The binder covers a patch of a YraN family protein from an uncultured Parolsenella species. The patch takes in an exposed strand, the turn that follows it and the end of a neighbouring helix.

Target: MNACEMGDRPIGELTPHEVGAIGEQIAATFVEKTLGFKVIERNWHSAYGEADVIATDDSTLYFVEVKTRVWLGEDELIYPEIAVDEAKLKRYENIIAAYLQRYVNPPRAQFDVAAVVIDRPHHAALHYKPNVSLRDEL

Starting design, a 67-residue minibinder: MRYFVFRNANGNLVAAEKQDEKTMHLPHNLSDRDDEDAFKSVEEISEEEYERAKAELREIAERRARQ

Here is the predicted structure of the unmutated complex.
Amino acid sequence: MNACEMGDRPIGELTPHEVGAIGEQIAATFVEKTLGFKVIERNWHSAYGEADVIATDDSTLYFVEVKTRVWLGEDELIYPEIAVDEAKLKRYENIIAAYLQRYVNPPRAQFDVAAVVIDRPHHAALHYKPNVSLRDEL
Amino acid sequence: MRYFVFRNANGNLVAAEKQDEKTMHLPHNLSDRDDEDAFKSVEEISEEEYERAKAELREIAERRARQ
Repeated sequence: MNACEMGDRPIGELTPHEVGAIGEQIAATFVEKTLGFKVIERNWHSAYGEADVIATDDSTLYFVEVKTRVWLGEDELIYPEIAVDEAKLKRYENIIAAYLQRYVNPPRAQFDVAAVVIDRPHHAALHYKPNVSLRDEL
Repeated sequence: MRYFVFRNANGNLVAAEKQDEKTMHLPHNLSDRDDEDAFKSVEEISEEEYERAKAELREIAERRARQ
């Protein structure tokens, strides 16, 4: 049995939507199983945009952006960049503020990034950067 | 799985979500603010209605991002 056909199409044939969905599931699993947080929202939608994963440890809300790519071995492996420009950071701040409206006393919230590289069927690598801000990359 | 939309005082969509019944985090605290993004009502809806709400919210967010 060809490893690229283990119930799914070869990774090179995945659509951008499928790649994103796979990466999100990998990140959600990492957040739950490795970080020990409880995932409370997937693809939460607001008029400012959507949050990929929202998780909690009962004192902090973690808003996780998932960036995913497929790597076929054709070039040097490069993880998705974690840097977030000012406009995108502002959008995430608005998304967070919208979500927090449900609380009388909102918990602490932070913005994390998960960079996922799918490199073969049923395998991916993940880099996780907690508490991202506009100036961290300088 | 349960599905919800949040609307402002004018009835416009401001957010939508789905909740697993076993781990449900009910969206029950509504804002007393008076701005256009304030959550003034929450309504439980069908999955089909939720998919339509998601598409509408994505379009609204894309328009805001272009401005």

The binder's second strand pairs with the target through backbone hydrogen bonds, Val14 to target Ala47 and Ala16 to target His45. Its helix lies over the target's His45 to Tyr48, and a long binder loop reaches the target's Gln101 and Arg102.

All structures here are models, and every effect on binding is a computed judgement of the modelled interface, not a measurement. Each step is compared with the current lead, initially the starting design, and its changes are dropped unless it takes over.

## Step 1: Q19K

Q19K is predicted to impair binding severely. The binder's Gln19, on the pairing strand, only grazes target Glu41. Lysine looks a natural partner for that acid, yet the variant has no reliable docked position, and so faint an original contact does not explain why.

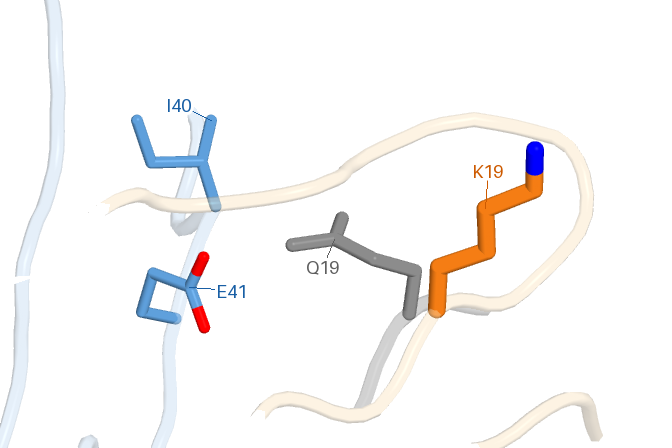
Q19K laid onto the earlier pose near target Ile40 and Glu41, with the old side chain gray, the new one orange and target residues blue. In every panel, a dashed line is a polar contact in that particular model; the text goes by what most predictions agree on, which may be fewer bonds.

## Step 2: E17K

With E17K, binding is predicted to be greatly impaired. The binder's Glu17, though close to target Glu41, hydrogen-bonds to target Trp44 and forms a salt bridge with target Arg102. Lysine yields no dependable complex, probably because it turns the attraction to Arg102 into repulsion.

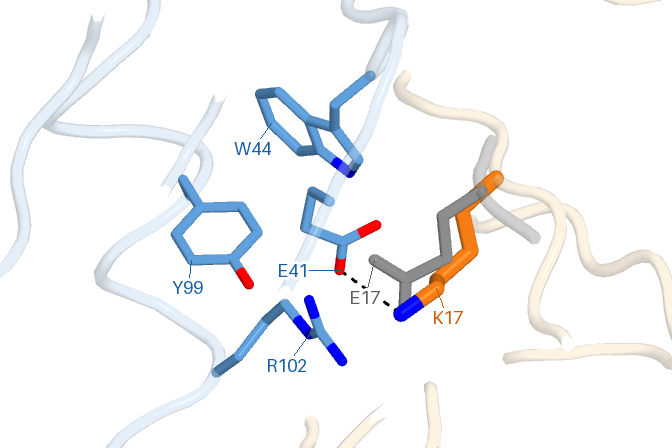
E17K with target Glu41, Trp44, Tyr99 and Arg102.

## Step 3: N29D

N29D is predicted to impair binding sharply. In the binder's loop, Asn29 rests against target Arg102 and hydrogen-bonds to its backbone. Aspartate has a similar shape but lacks the amide's hydrogen-bond donor, which may be why the variant cannot be placed with confidence.

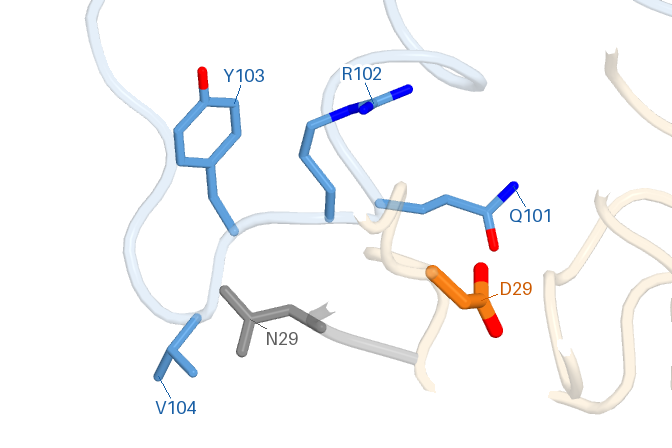
N29D laid onto the earlier pose beside target Gln101, Arg102, Tyr103 and Val104.

## Step 4: L57G

The prediction for L57G is heavily impaired binding. From the binder's helix, Leu57 covers target His45, Ser46 and Ala47. Glycine removes that cover and tends to destabilize helices, and either effect could account for the absence of a credible complex.

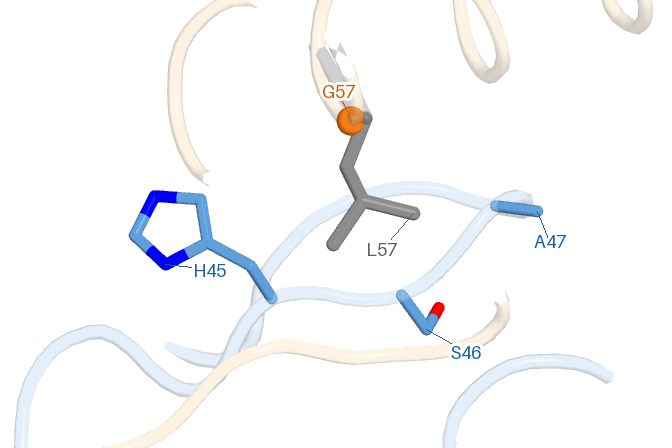
L57G superimposed on the earlier pose at target His45, Ser46 and Ala47.

## Step 5: L13I

L13I is predicted to improve binding and becomes the current lead. The binder's Leu13, just before the pairing strand, only brushes target Ala47. Ile13 makes no lasting contact, and binder Ala15 loses its packing against target Ser46, so the contacts do not explain the gain. Isoleucine's preference for extended backbone might steady the strand.

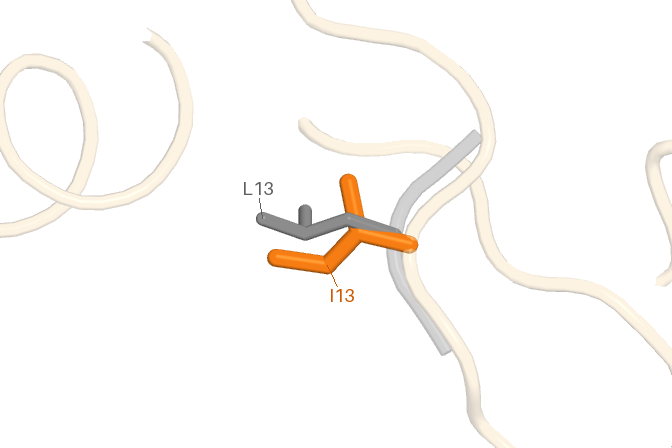
L13I, with no target residue near enough to draw.

## Step 6: D37Q

D37Q is predicted to impair binding. Like Asp37, the new glutamine in the binder's loop lies against target Tyr48 and bonds to target Gln101 through its backbone, but the hydrogen bond to Tyr48 is gone. The shorter carboxylate seems the better partner for the tyrosine. Elsewhere, binder Thr23 gains contact with target Ile40 while binder Arg64 leaves target Ala47.

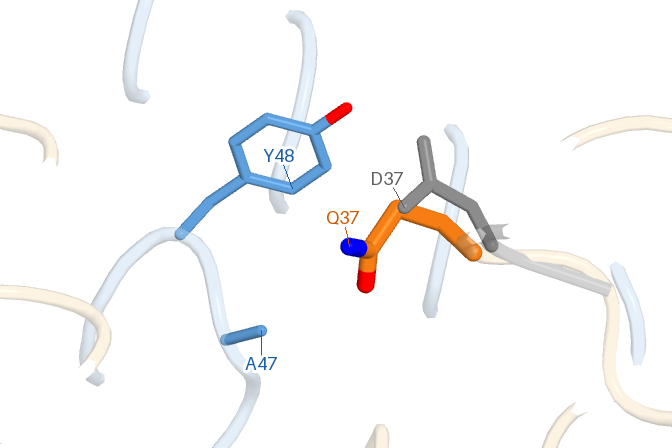
D37Q next to target Ala47 and Tyr48.

## Step 7: V14I+E17M

Together, V14I+E17M are predicted to impair binding badly. The binder's Ile14 preserves the backbone bond to target Ala47. Met17 touches target Trp44 and Arg102 but cannot supply glutamate's hydrogen bond or salt bridge. That loss is the likelier cause, though the two changes are not separated.

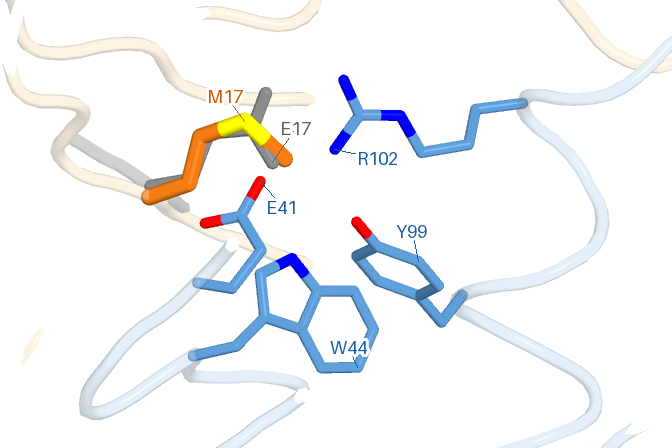
E17M among target Glu41, Trp44, Tyr99 and Arg102.

## Step 8: A16E+L57K

A16E+L57K is predicted to impair binding drastically, and no reliable pose emerges. The binder's Ala16 and Leu57 both meet target His45, one through backbone pairing and the other through packing. Long charged side chains may fit this close junction poorly, but either change could be responsible.

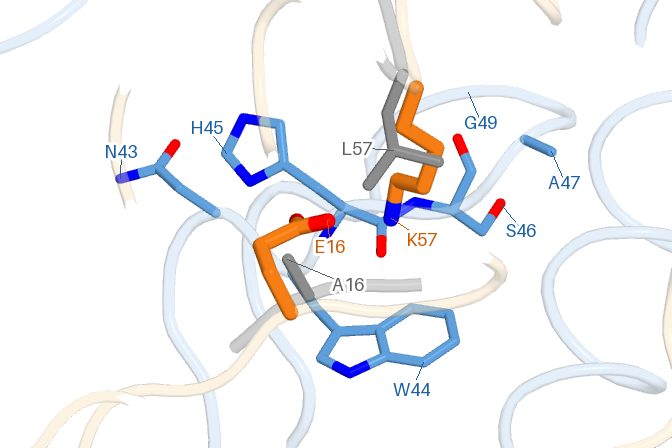
A16E+L57K laid onto the earlier pose along target Asn43 to Ala47 and Gly49.

## Step 9: A15L+F39V

For A15L+F39V, the prediction is strongly impaired binding. The binder's Ala15 and Phe39 both sit against target Trp44, and Phe39 also contacts target Gln101. The variant finds no convincing pose. Leucine may crowd the tryptophan, or valine may leave a gap where the ring was.

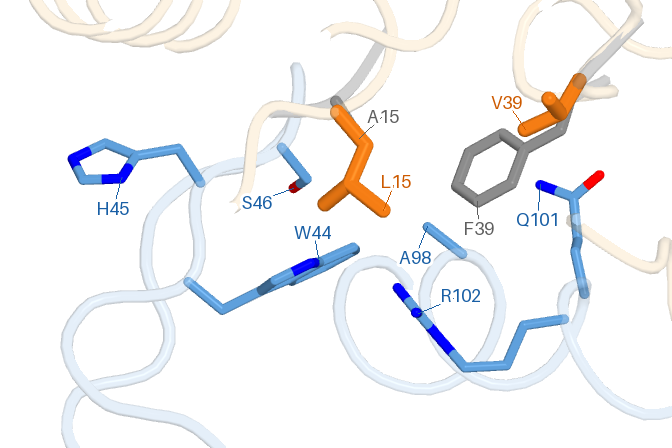
A15L+F39V overlaid on the earlier pose around target Trp44, Ser46, Gln101 and Arg102.

## Step 10: R64M

R64M is predicted to impair binding by a wide margin. Arg64, late in the binder's helix, lies across target Ala47 and Tyr48, whereas methionine reaches only Tyr48. The binder shifts, its Ala61 losing target Tyr48 and its Arg33 losing target Gln101. Arginine's length and polar tip may help seat the helix on the turn.

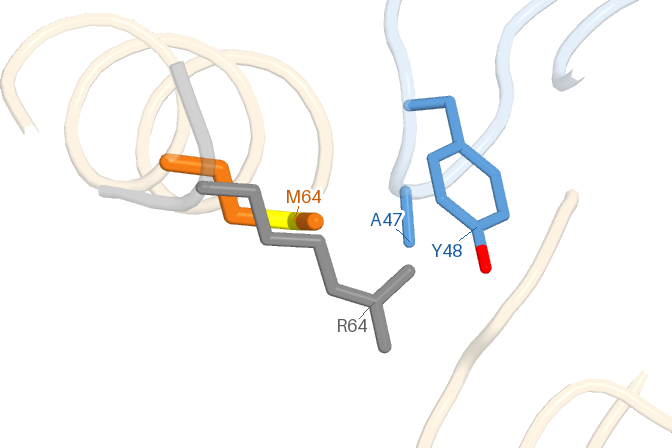
R64M beside target Ala47 and Tyr48.

## Step 11: H28V+L57W

Binding is predicted to be severely impaired by H28V+L57W. The binder's His28 has only a glancing contact with target Arg102, while Leu57 covers target His45 to Ala47. With no trustworthy pose to inspect, an oversized tryptophan is a plausible culprit, but the loop change may contribute.

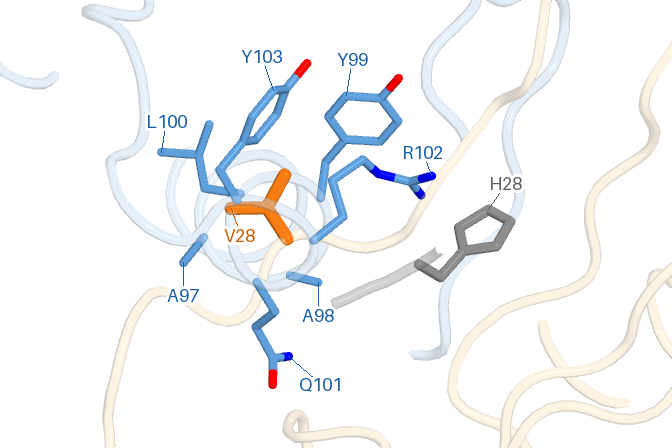
H28V laid onto the earlier pose near target Ala97 to Tyr103.

## Step 12: F39Y

F39Y is predicted to impair binding. The binder's new tyrosine keeps the contacts with target Gln101 and adds a hydrogen bond to the backbone of target Ala98, but no longer packs against target Trp44. The aromatic contact appears to be worth more than the added polar one.

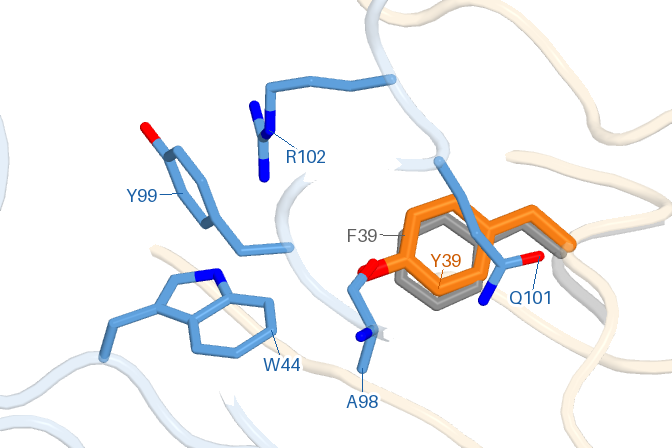
F39Y with target Trp44, Ala98, Tyr99, Gln101 and Arg102.

## Step 13: K54R

Conservative as it is, K54R is predicted to impair binding. Lysine and arginine both reach from the binder's helix to lie against target His45 and carry the same charge, so the contacts offer no explanation.

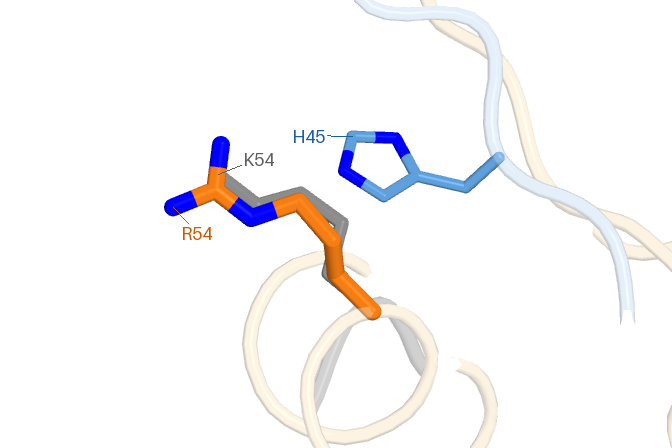
K54R against target His45.

## Step 14: R33Q+F39G

R33Q+F39G is predicted to impair binding greatly. Neither new residue keeps a steady hold on the target: Arg33's contact with target Gln101 goes, as do Phe39's with target Trp44 and Gln101. The binder's Asn29 and Ser31 also lose contacts, suggesting that the pair loosens the whole loop.

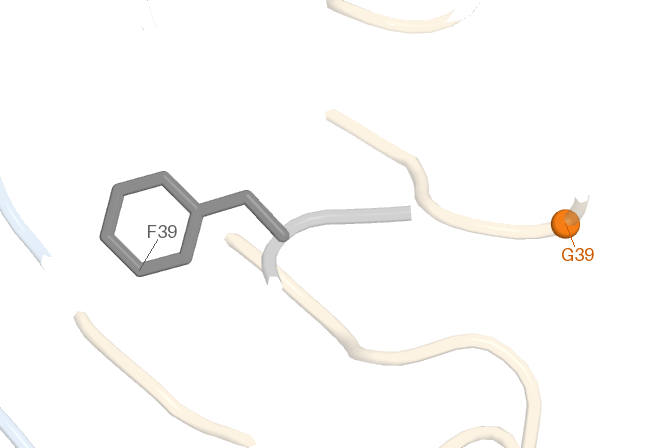
F39G, with the old binder laid onto the new pose and no target residue close enough to draw.

## Step 15: Q19K+H28R

Q19K+H28R is predicted to improve binding and becomes the current lead, with L13I retained. Where the binder's Gln19 made no steady contact, Lys19 forms a salt bridge with target Glu41, despite lying near the positive target Arg102. Binder Arg28, like the histidine before it, only skims Arg102.

The salt bridge is a tempting explanation, but Q19K alone fared very poorly in step 1. Any benefit may depend on Ile13 or Arg28, or the gain may come from H28R, so neither change can take the credit alone.

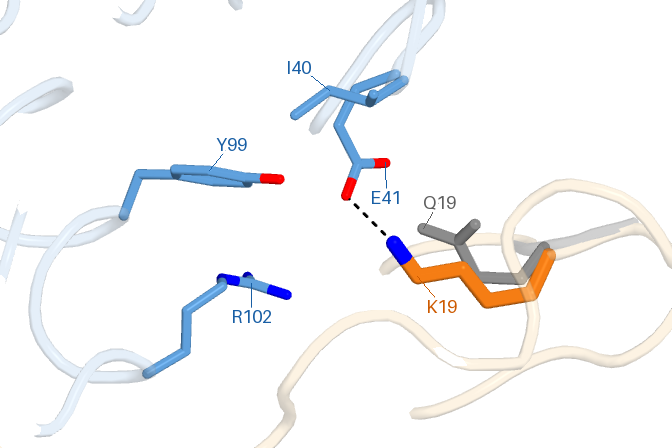
Q19K with target Ile40, Glu41, Tyr99 and Arg102.

## Step 16: S31D+R33M

S31D+R33M is predicted to impair binding substantially. In the binder's loop, Met33 still touches target Gln101 as arginine did, but Asp31 loses serine's hydrogen bond and packing there. Binder Leu30 moves into contact with Gln101. The lost serine interaction may be the main cost, although it is not tested alone.

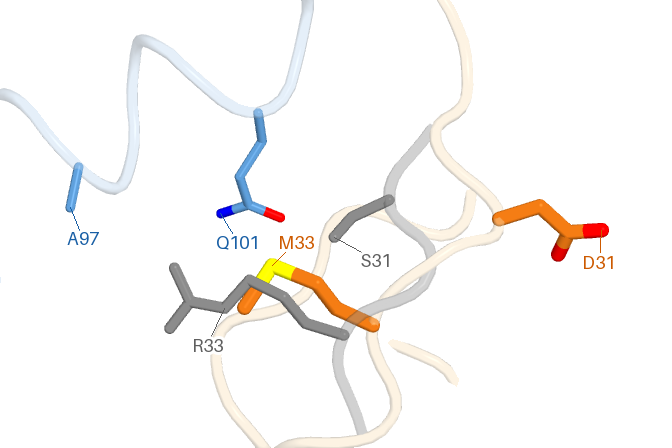
S31D+R33M near target Ala97 and Gln101.

## Step 17: V14R+E17Q

The pair V14R+E17Q is predicted to impair binding. The binder's Arg14 maintains the backbone bond to target Ala47. Gln17 keeps the hydrogen bond and packing with target Trp44 and avoids the like charge of target Glu41, but gives up the salt bridge to target Arg102. Binder Lys19 gains a bond to the backbone of target Ile40. The result fits a preference for an acid at position 17, though Arg14 may share the blame.

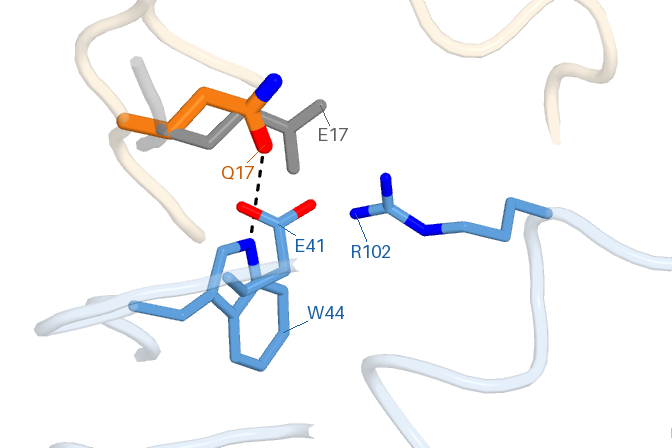
E17Q with target Glu41, Trp44 and Arg102.

## Step 18: N29D+D37L

With N29D+D37L, binding is predicted to be sharply impaired. The binder's Asp29 loses all of asparagine's hold on target Arg102. Leu37 still lies against target Tyr48 and keeps its backbone bond to target Gln101, but cannot hydrogen-bond to the tyrosine. Both losses echo the single changes in steps 3 and 6.

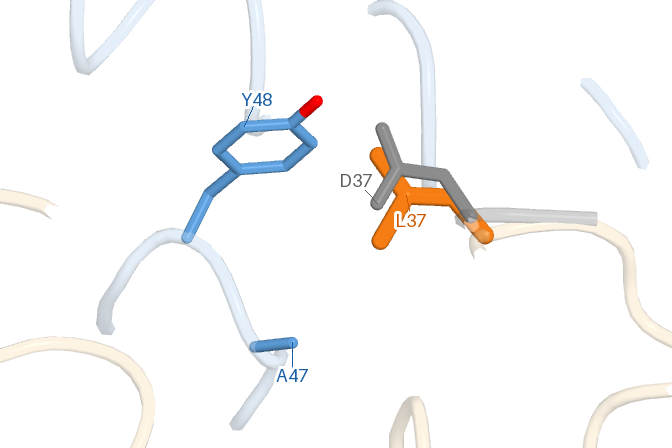
D37L next to target Ala47 and Tyr48.

## What the target wants

The best design overall carries L13I+Q19K+H28R. It is predicted to bind far better than the start, with a confidently modelled interface.

Final design: MRYFVFRNANGNIVAAEKKDEKTMHLPRNLSDRDDEDAFKSVEEISEEEYERAKAELREIAERRARQ

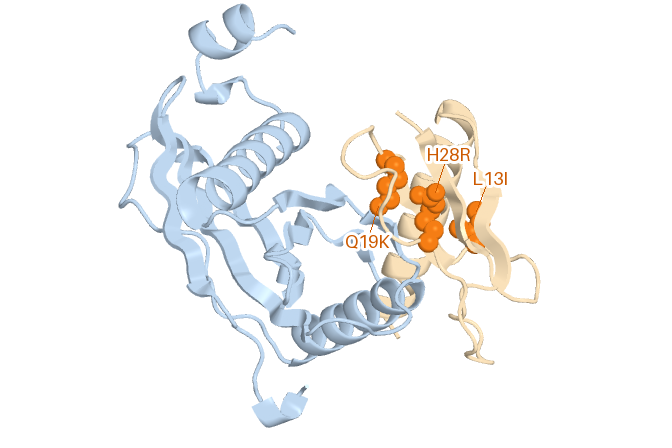
The whole final complex, with the target pale blue, the binder pale orange and side chains that differ from the start as orange spheres.

The predictions favor a binder strand that pairs with target His45 and Ala47 through positions 16 and 14. Target Trp44 appears best served by a small Ala15, an unsubstituted Phe39 ring and Glu17, whose charge also engages target Arg102. Ile13 is favored without a steady contact of its own, and Lys19 opposite target Glu41 is supported only alongside Ile13 and Arg28.

In the binder's loop, the models prefer specific hydrogen-bonding groups: Asn29 for the backbone of target Arg102, Asp37 for target Tyr48 and, less certainly, Ser31 for target Gln101. On its helix, they prefer a medium-sized hydrophobic Leu57 over target His45 to Ala47, Lys54 beside His45 and a long Arg64 across the turn. Binder Arg58 also forms a salt bridge with target Glu50, but is never varied.

The predictions argue against removing or reversing the charge at binder position 17, placing acids at 29 or 31, and changing the size or polarity of the side chains at 39 and 57. Several of those warnings rest on paired changes, but even the close substitutions N29D, F39Y and K54R are each predicted to impair binding on their own.